Biochemist: The target is a putative acyltransferase domain protein from Gammaproteobacteria.

Target sequence: MLTVKRLTDKDVVEIDNINHLYDTAFPEYEKRSYQGRQSILCHDDYYLYYFSDNGVYVGFVGSWKIDDFFYVEHLAVSPELRGQGYGQKVLKLFSEQVKNIILEIDPVIDEVSQKRLRFYQHCGFKQNEYKHTHPCYHPEYAPHHLEILSFPEQINHQAYLQFNEKLNNIVMHPDLL

Starting minibinder: SDSDLELIAERYIIVKGKRFLAEVYRTPSGSLLLWFYDEEEDIWYDDDDFFIRFNVRIDPESLL

In silico complex, binder last:
Amino acid sequence: MLTVKRLTDKDVVEIDNINHLYDTAFPEYEKRSYQGRQSILCHDDYYLYYFSDNGVYVGFVGSWKIDDFFYVEHLAVSPELRGQGYGQKVLKLFSEQVKNIILEIDPVIDEVSQKRLRFYQHCGFKQNEYKHTHPCYHPEYAPHHLEILSFPEQINHQAYLQFNEKLNNIVMHPDLL
Amino acid sequence: SDSDLELIAERYIIVKGKRFLAEVYRTPSGSLLLWFYDEEEDIWYDDDDFFIRFNVRIDPESLL
Repeated sequence: MLTVKRLTDKDVVEIDNINHLYDTAFPEYEKRSYQGRQSILCHDDYYLYYFSDNGVYVGFVGSWKIDDFFYVEHLAVSPELRGQGYGQKVLKLFSEQVKNIILEIDPVIDEVSQKRLRFYQHCGFKQNEYKHTHPCYHPEYAPHHLEILSFPEQINHQAYLQFNEKLNNIVMHPDLL
Repeated sequence: SDSDLELIAERYIIVKGKRFLAEVYRTPSGSLLLWFYDEEEDIWYDDDDFFIRFNVRIDPESLL
């Protein structure tokens, strides 16, 4: 029913569908430039996953393999498919493809962020208590504090430090933004 | 964190002939949040997604 495909730069139609969703799904300060998005498609550690249900496009996960973890940089579901549980189904299927996941959410300070935390906890994610700051995609924005979630278990301090180093030096390399 | 939300009620409800597990959480500000679990599909809905899917709003106070 729900299926997943890892894309390469040859999957032009699927990438076009992702690009349309990407443009509207994320605030500007969380987006790579167009050139940056093209550059990461060729990076050995970048994994772009395309999700469909009976041939109908559902959404995508843009991720990075970092050591034993897959870091989810971007996840979005088509807004036309809201209210059908596809966010959870995508995460469940993704977790069957990759065994260990790290992702970031906004600090838990209001009802929206509380709902988002609960969503991931219902999907089996664990909260981690690291003081974490994500670097800017664009120089006009300030770095911002994010919370680290991981699946299926919390990550230890050594694993966090290694993740954070590679987040800054590989994922957020200036040539890829 | 989990410390930001307190589960204060959990019960089964029937909506349009289907059973859901409803959970009521209290936020630090004292407001109430709803989640609904569909055991058949293994899907959690927040109250907005539940409304989109089933066109029903449940008063969280009614479940306390």

Structural biologist: Every structure and effect on binding here is computed rather than measured, judged from how a structure prediction model rates the interface.

Biochemist: What happens with D4I, S31H, W35Y and D48Q in the binder?

Structural biologist: The variant ranks worse and cannot be placed reliably. In the parent, Trp35 lies against the target's Lys115, Arg118, Phe119 and His122, Ser31 hydrogen-bonds to target Glu111, and Asp48 pairs with Lys115. A smaller ring or lost charge could hurt, but the mutations aren't separable.

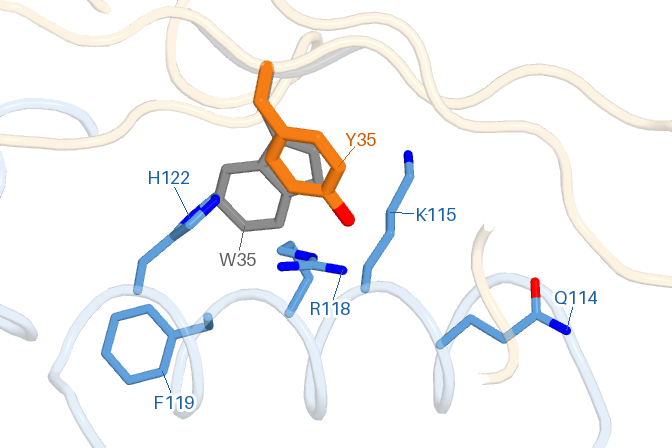
W35Y near target Lys115, Arg118, Phe119 and His122, with the old side chain gray, the new orange and target residues blue. The close-ups each come from a single predicted structure, whose polar contacts are dashed; the discussion ignores those that don't recur across predictions.

Biochemist: How about D42A with I52T?

Structural biologist: The ranking is essentially unchanged, so the parent stays. Ala42 gives up a salt bridge to target Lys92, and Thr52 only grazes target Arg82, where isoleucine packed. Neither contact seems essential.

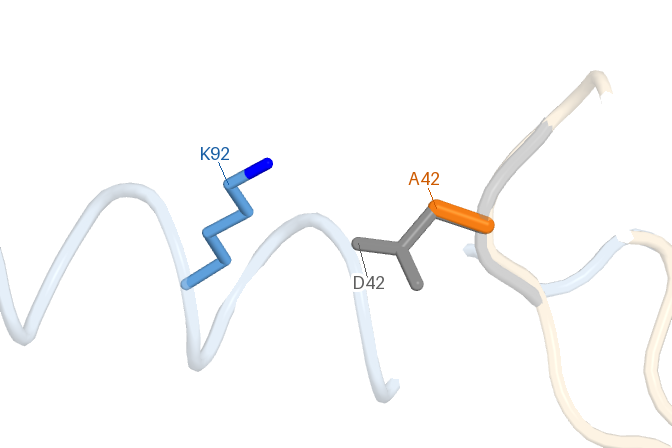
D42A beside target Lys92.

Biochemist: And D2N, in the N-terminal loop?

Structural biologist: It ranks better and becomes the parent. Aspartate had no steady partner, whereas asparagine rests on target Leu117. A neutral amide probably sits more easily beside that hydrophobic side chain.

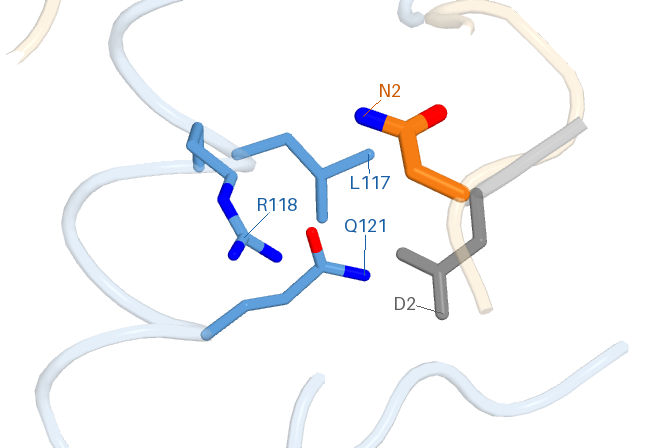
D2N with target Leu117, Arg118 and Gln121.

Biochemist: What does Y45T do in the fourth strand?

Structural biologist: The calculation disfavors it, and the docking becomes uncertain. Tyr45 only brushes the target's Gly83 and Gly85, which explains little; perhaps its ring supports the binder's fold.

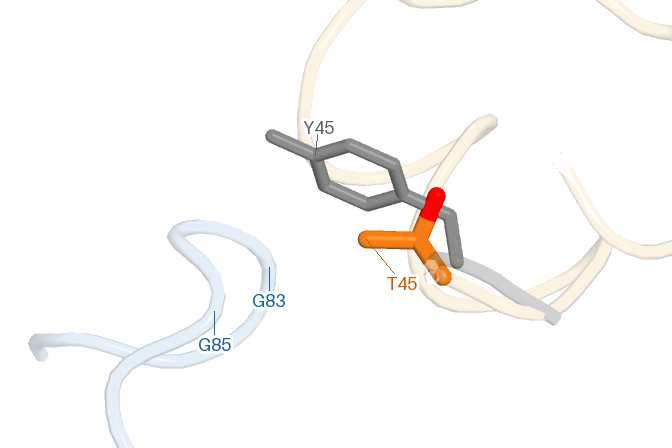
Y45T near target Gly83 and Gly85.

Biochemist: Suppose we combine D4E and I43P?

Structural biologist: That ranks far worse, with no dependable binding mode. The parent's Asp4 touches target Val108, and Ile43 covers target Gly85 and Lys89. Proline lacks a backbone NH and may disrupt the fourth strand, though Glu4 could contribute.

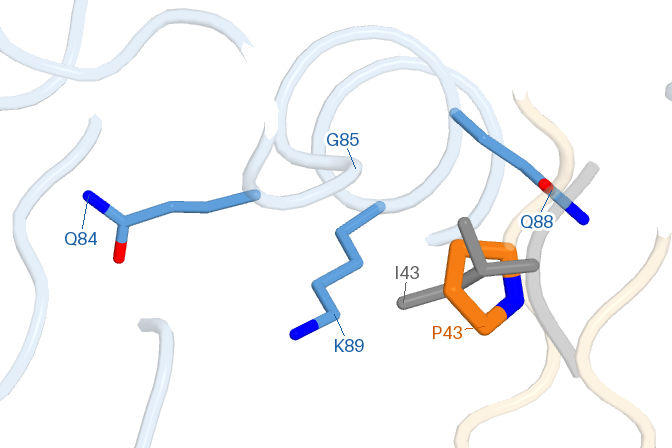
I43P with target Gln84, Gly85, Gln88 and Lys89.

Biochemist: What about L5I, L33N, W44T and D49E?

Structural biologist: A much weaker binder is expected, and its placement is unresolved. In the parent, Leu5 meets target Gln114 and Arg118, Leu33 meets Glu111 and Lys115, Trp44 meets Gln88 and His122, and Asp49 pairs with Arg82. Shrinking Leu33 and Trp44 plausibly removes important nonpolar surface.

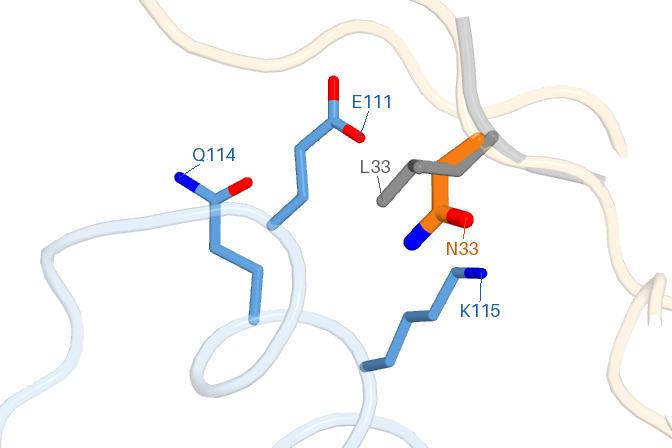
L33N, overlaid on the parent's pose, with target Glu111, Gln114 and Lys115.

Biochemist: How do S29K and F50L fare?

Structural biologist: The calculation favors them, and both carry forward. Neither position, in a loop and the helix respectively, touches the target steadily before or after, and Asp49 loses its bridge to target Arg82. The contacts don't explain this gain.

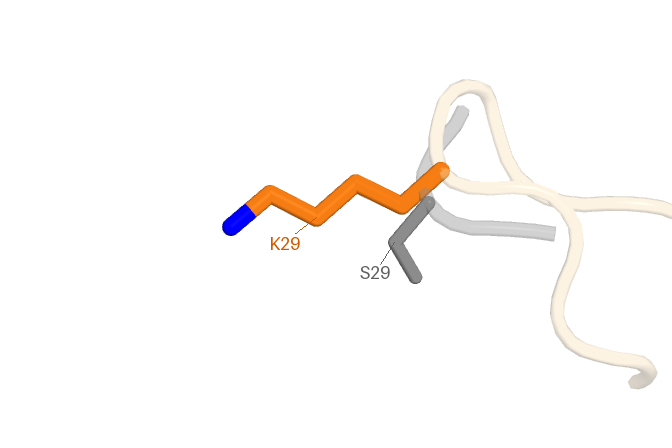
S29K, with no target residue close enough to draw.

Biochemist: And L5E with E41R?

Structural biologist: This variant ranks worse and docks differently. Leu5 packed against target Gln114 and Arg118, but glutamate merely skims Lys115. Arg41 loses glutamate's faint contact with target Lys89, possibly through charge repulsion.

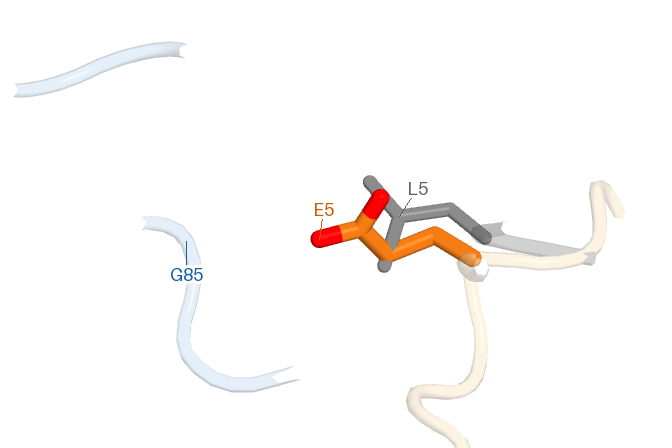
L5E near target Gly85, with the old binder overlaid on the new pose.

Biochemist: What comes of L34A and I43L?

Structural biologist: They give what is expected to be a stronger binder, our new parent. Leu43 keeps the target's Gly85 and Lys89 and adds Gln88, suggesting a better-fitting shape, although Trp35 loses target Phe119. Position 34 has no steady contact either way, but could still contribute indirectly.

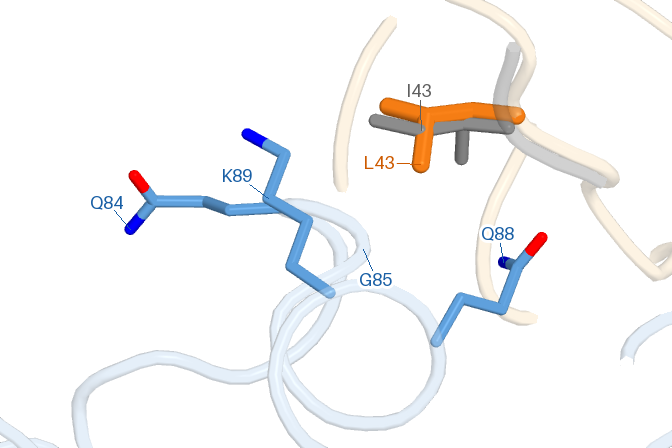
I43L with target Gln84, Gly85, Gln88 and Lys89.

Biochemist: Then S1M and I52P?

Structural biologist: The pair is strongly disfavored. Residue 1 grazes target Glu129 either way, while Pro52 abandons isoleucine's packing on target Arg82 and Gly83. Threonine was tolerated there, so I suspect proline distorts the helix.

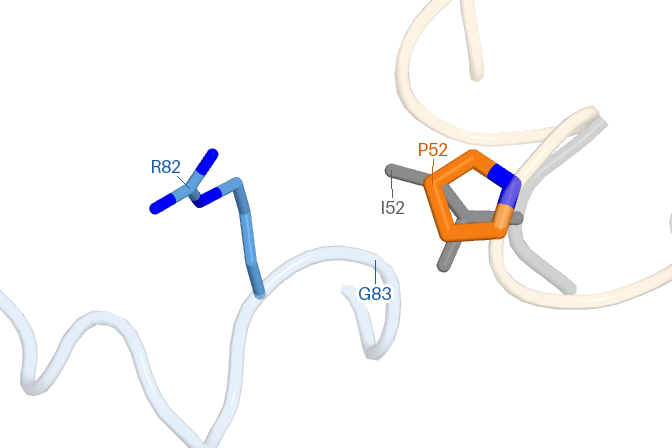
I52P beside target Arg82 and Gly83.

Biochemist: What about K29L with R53Q?

Structural biologist: It ranks much worse. In the current parent, Lys29 hydrogen-bonds to the backbone of target Ile109, which leucine's side chain cannot do. Gln53 packs more closely on target Gly83 than arginine did, so the lost bond is the more visible suspect.

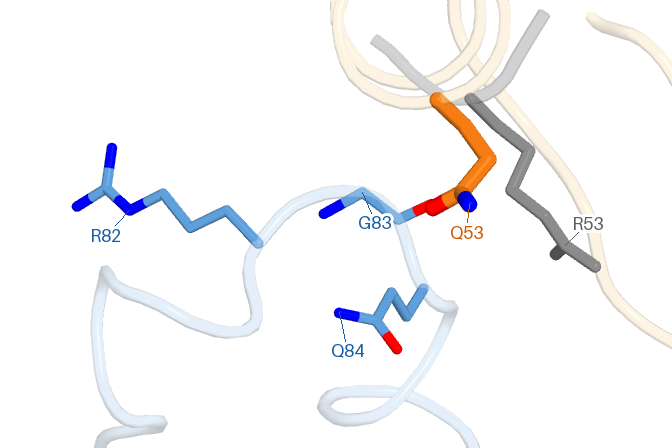
R53Q with target Arg82, Gly83 and Gln84.

Biochemist: And S3T with K29D?

Structural biologist: The calculation heavily disfavors this variant. Ser3 packed on target Val108 and hydrogen-bonded to Gln127; threonine hardly reaches either. Asp29 cannot donate the bond to target Ile109. Trp35 regains target Phe119, apparently without compensating.

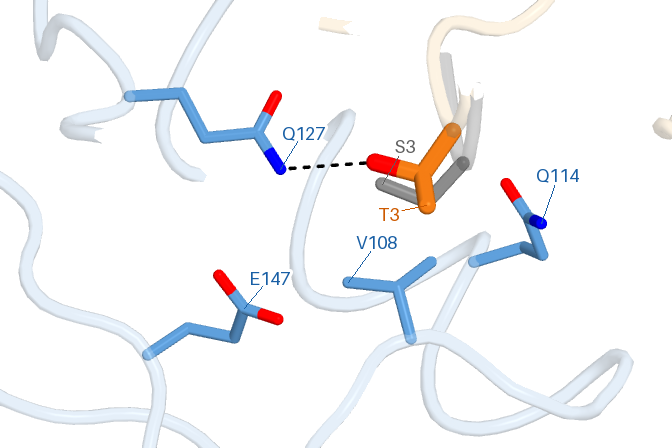
S3T among target Val108, Gln114, Gln127 and Glu147.

Biochemist: What follows from S3H, S31N, L33Q and W35H?

Structural biologist: Predicted binding is far weaker, and no convincing complex emerges. Besides Ser3's contacts, this disturbs the third strand, where Ser31 and Leu33 engage target Glu111 and Trp35 covers Lys115, Arg118 and His122. Polar replacements probably pack poorly along those side chains' hydrocarbon portions.

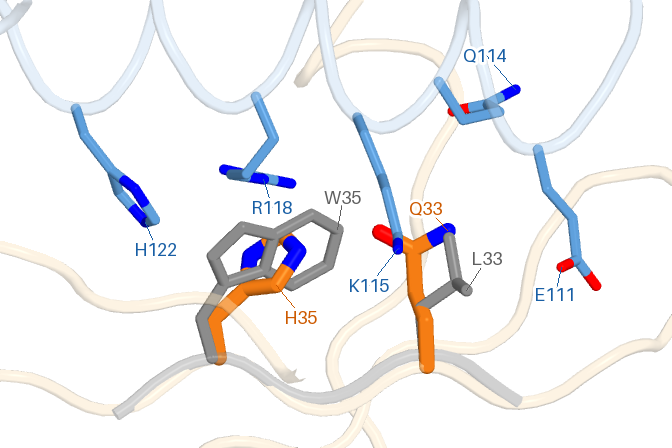
W35H and L33Q, overlaid on the parent's pose, with target Glu111, Gln114, Lys115, Arg118 and His122.

Biochemist: How about Y25N, L33F, D47F and D49L?

Structural biologist: Together they rank far worse. Asn25 scarcely reaches target Arg118, where tyrosine packed, and Phe47 forfeits a salt bridge to target Lys115. Phe33 shifts from target Glu111 to Lys115, while Leu49 still touches Gly83. Contacts gained elsewhere, including binder Glu23 with target His122, seemingly don't offset the losses.

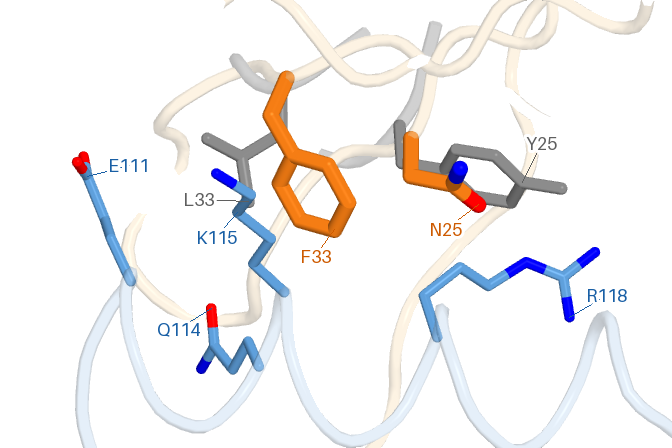
L33F and Y25N with target Glu111, Gln114, Lys115 and Arg118.

Biochemist: What do S3G, L5T, E6D and E39P do?

Structural biologist: They rank better, and all are kept. Gly3 trades serine's contacts for a backbone hydrogen bond to target Gln114. Thr5 still packs on Gln114 and adds backbone and side-chain bonds to target Arg118. Binder Asp4 now pairs with Arg118 and touches Leu117, and Asn2 bonds to target Gln127. Positions 6 and 39 remain without steady contacts. Smaller residues may let the loop settle closer, though no mutation is isolated.

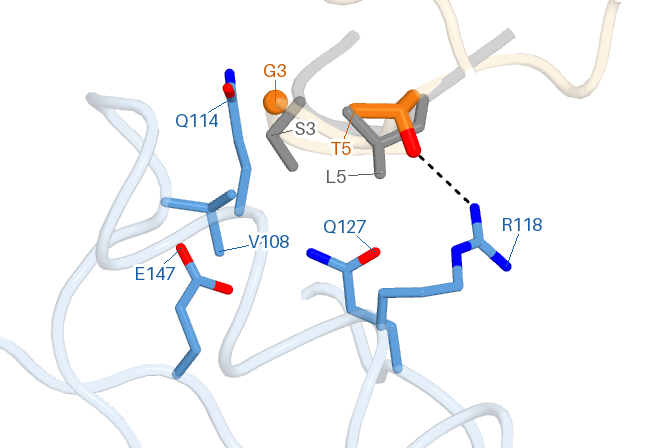
L5T and S3G with target Val108, Gln114, Arg118, Gln127 and Glu147.

Biochemist: And T5Q with D47Q?

Structural biologist: That is expected to be a weaker binder. Gln5 loses threonine's contacts, and Gln47 loses the bridge to target Lys115. Binder residues 2 to 4 also shed contacts while 26 to 28 gain some, suggesting the N-terminal loop comes loose.

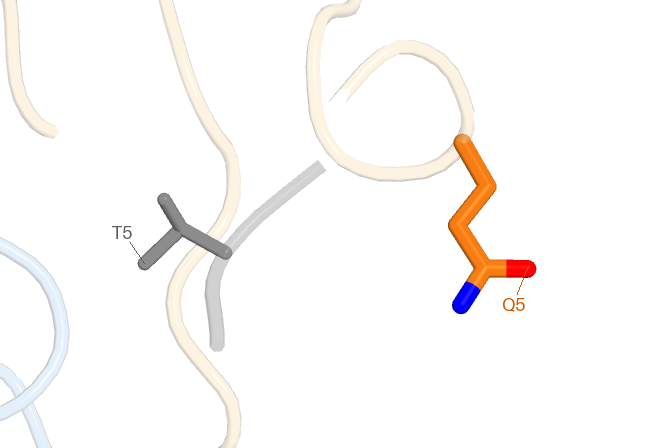
T5Q, with the old binder overlaid on the new pose and no target residue close enough to draw.

Biochemist: Which design comes out best?

Structural biologist: The one carrying D2N, S3G, L5T, E6D, S29K, L34A, E39P, I43L and F50L. It ranks far better than the start, with a confidently predicted interface.

Final sequence: SNGDTDLIAERYIIVKGKRFLAEVYRTPKGSLLAWFYDPEEDLWYDDDDLFIRFNVRIDPESLL

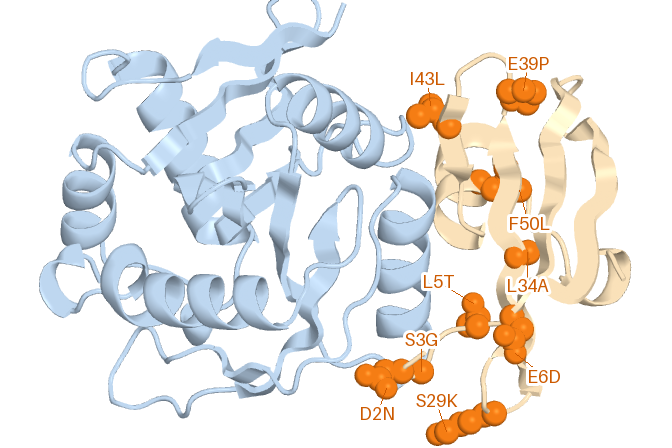
The final complex, with the target pale blue, the binder pale orange and side chains differing from the start as orange spheres.

Biochemist: So what does this target want from a binder?

Structural biologist: The predictions favor covering the target helix from Glu111 to His122 with aromatic and aliphatic side chains: the binder's Tyr25, Leu33, Trp35 and Trp44. Around them, they favor a hydroxyl at 31 for target Glu111, acids at 47 and 48 for Lys115, and leucine at 43 against Gly85, Gln88 and Lys89. A compact N-terminal loop of Asn2, Gly3, Asp4 and Thr5 supplies polar bonds to target Gln114, Arg118, Gln121 and Gln127. Lys29 and Tyr45 seem worth keeping despite sparse contacts, while the bridge to target Lys92 looks dispensable.

They disfavor proline at binder positions 43 and 52, polar replacements for the central packing residues, larger side chains at 3, long polar ones at 5, and removing the acids facing target Lys115. Most of these preferences come from combined mutations, so each is an inference.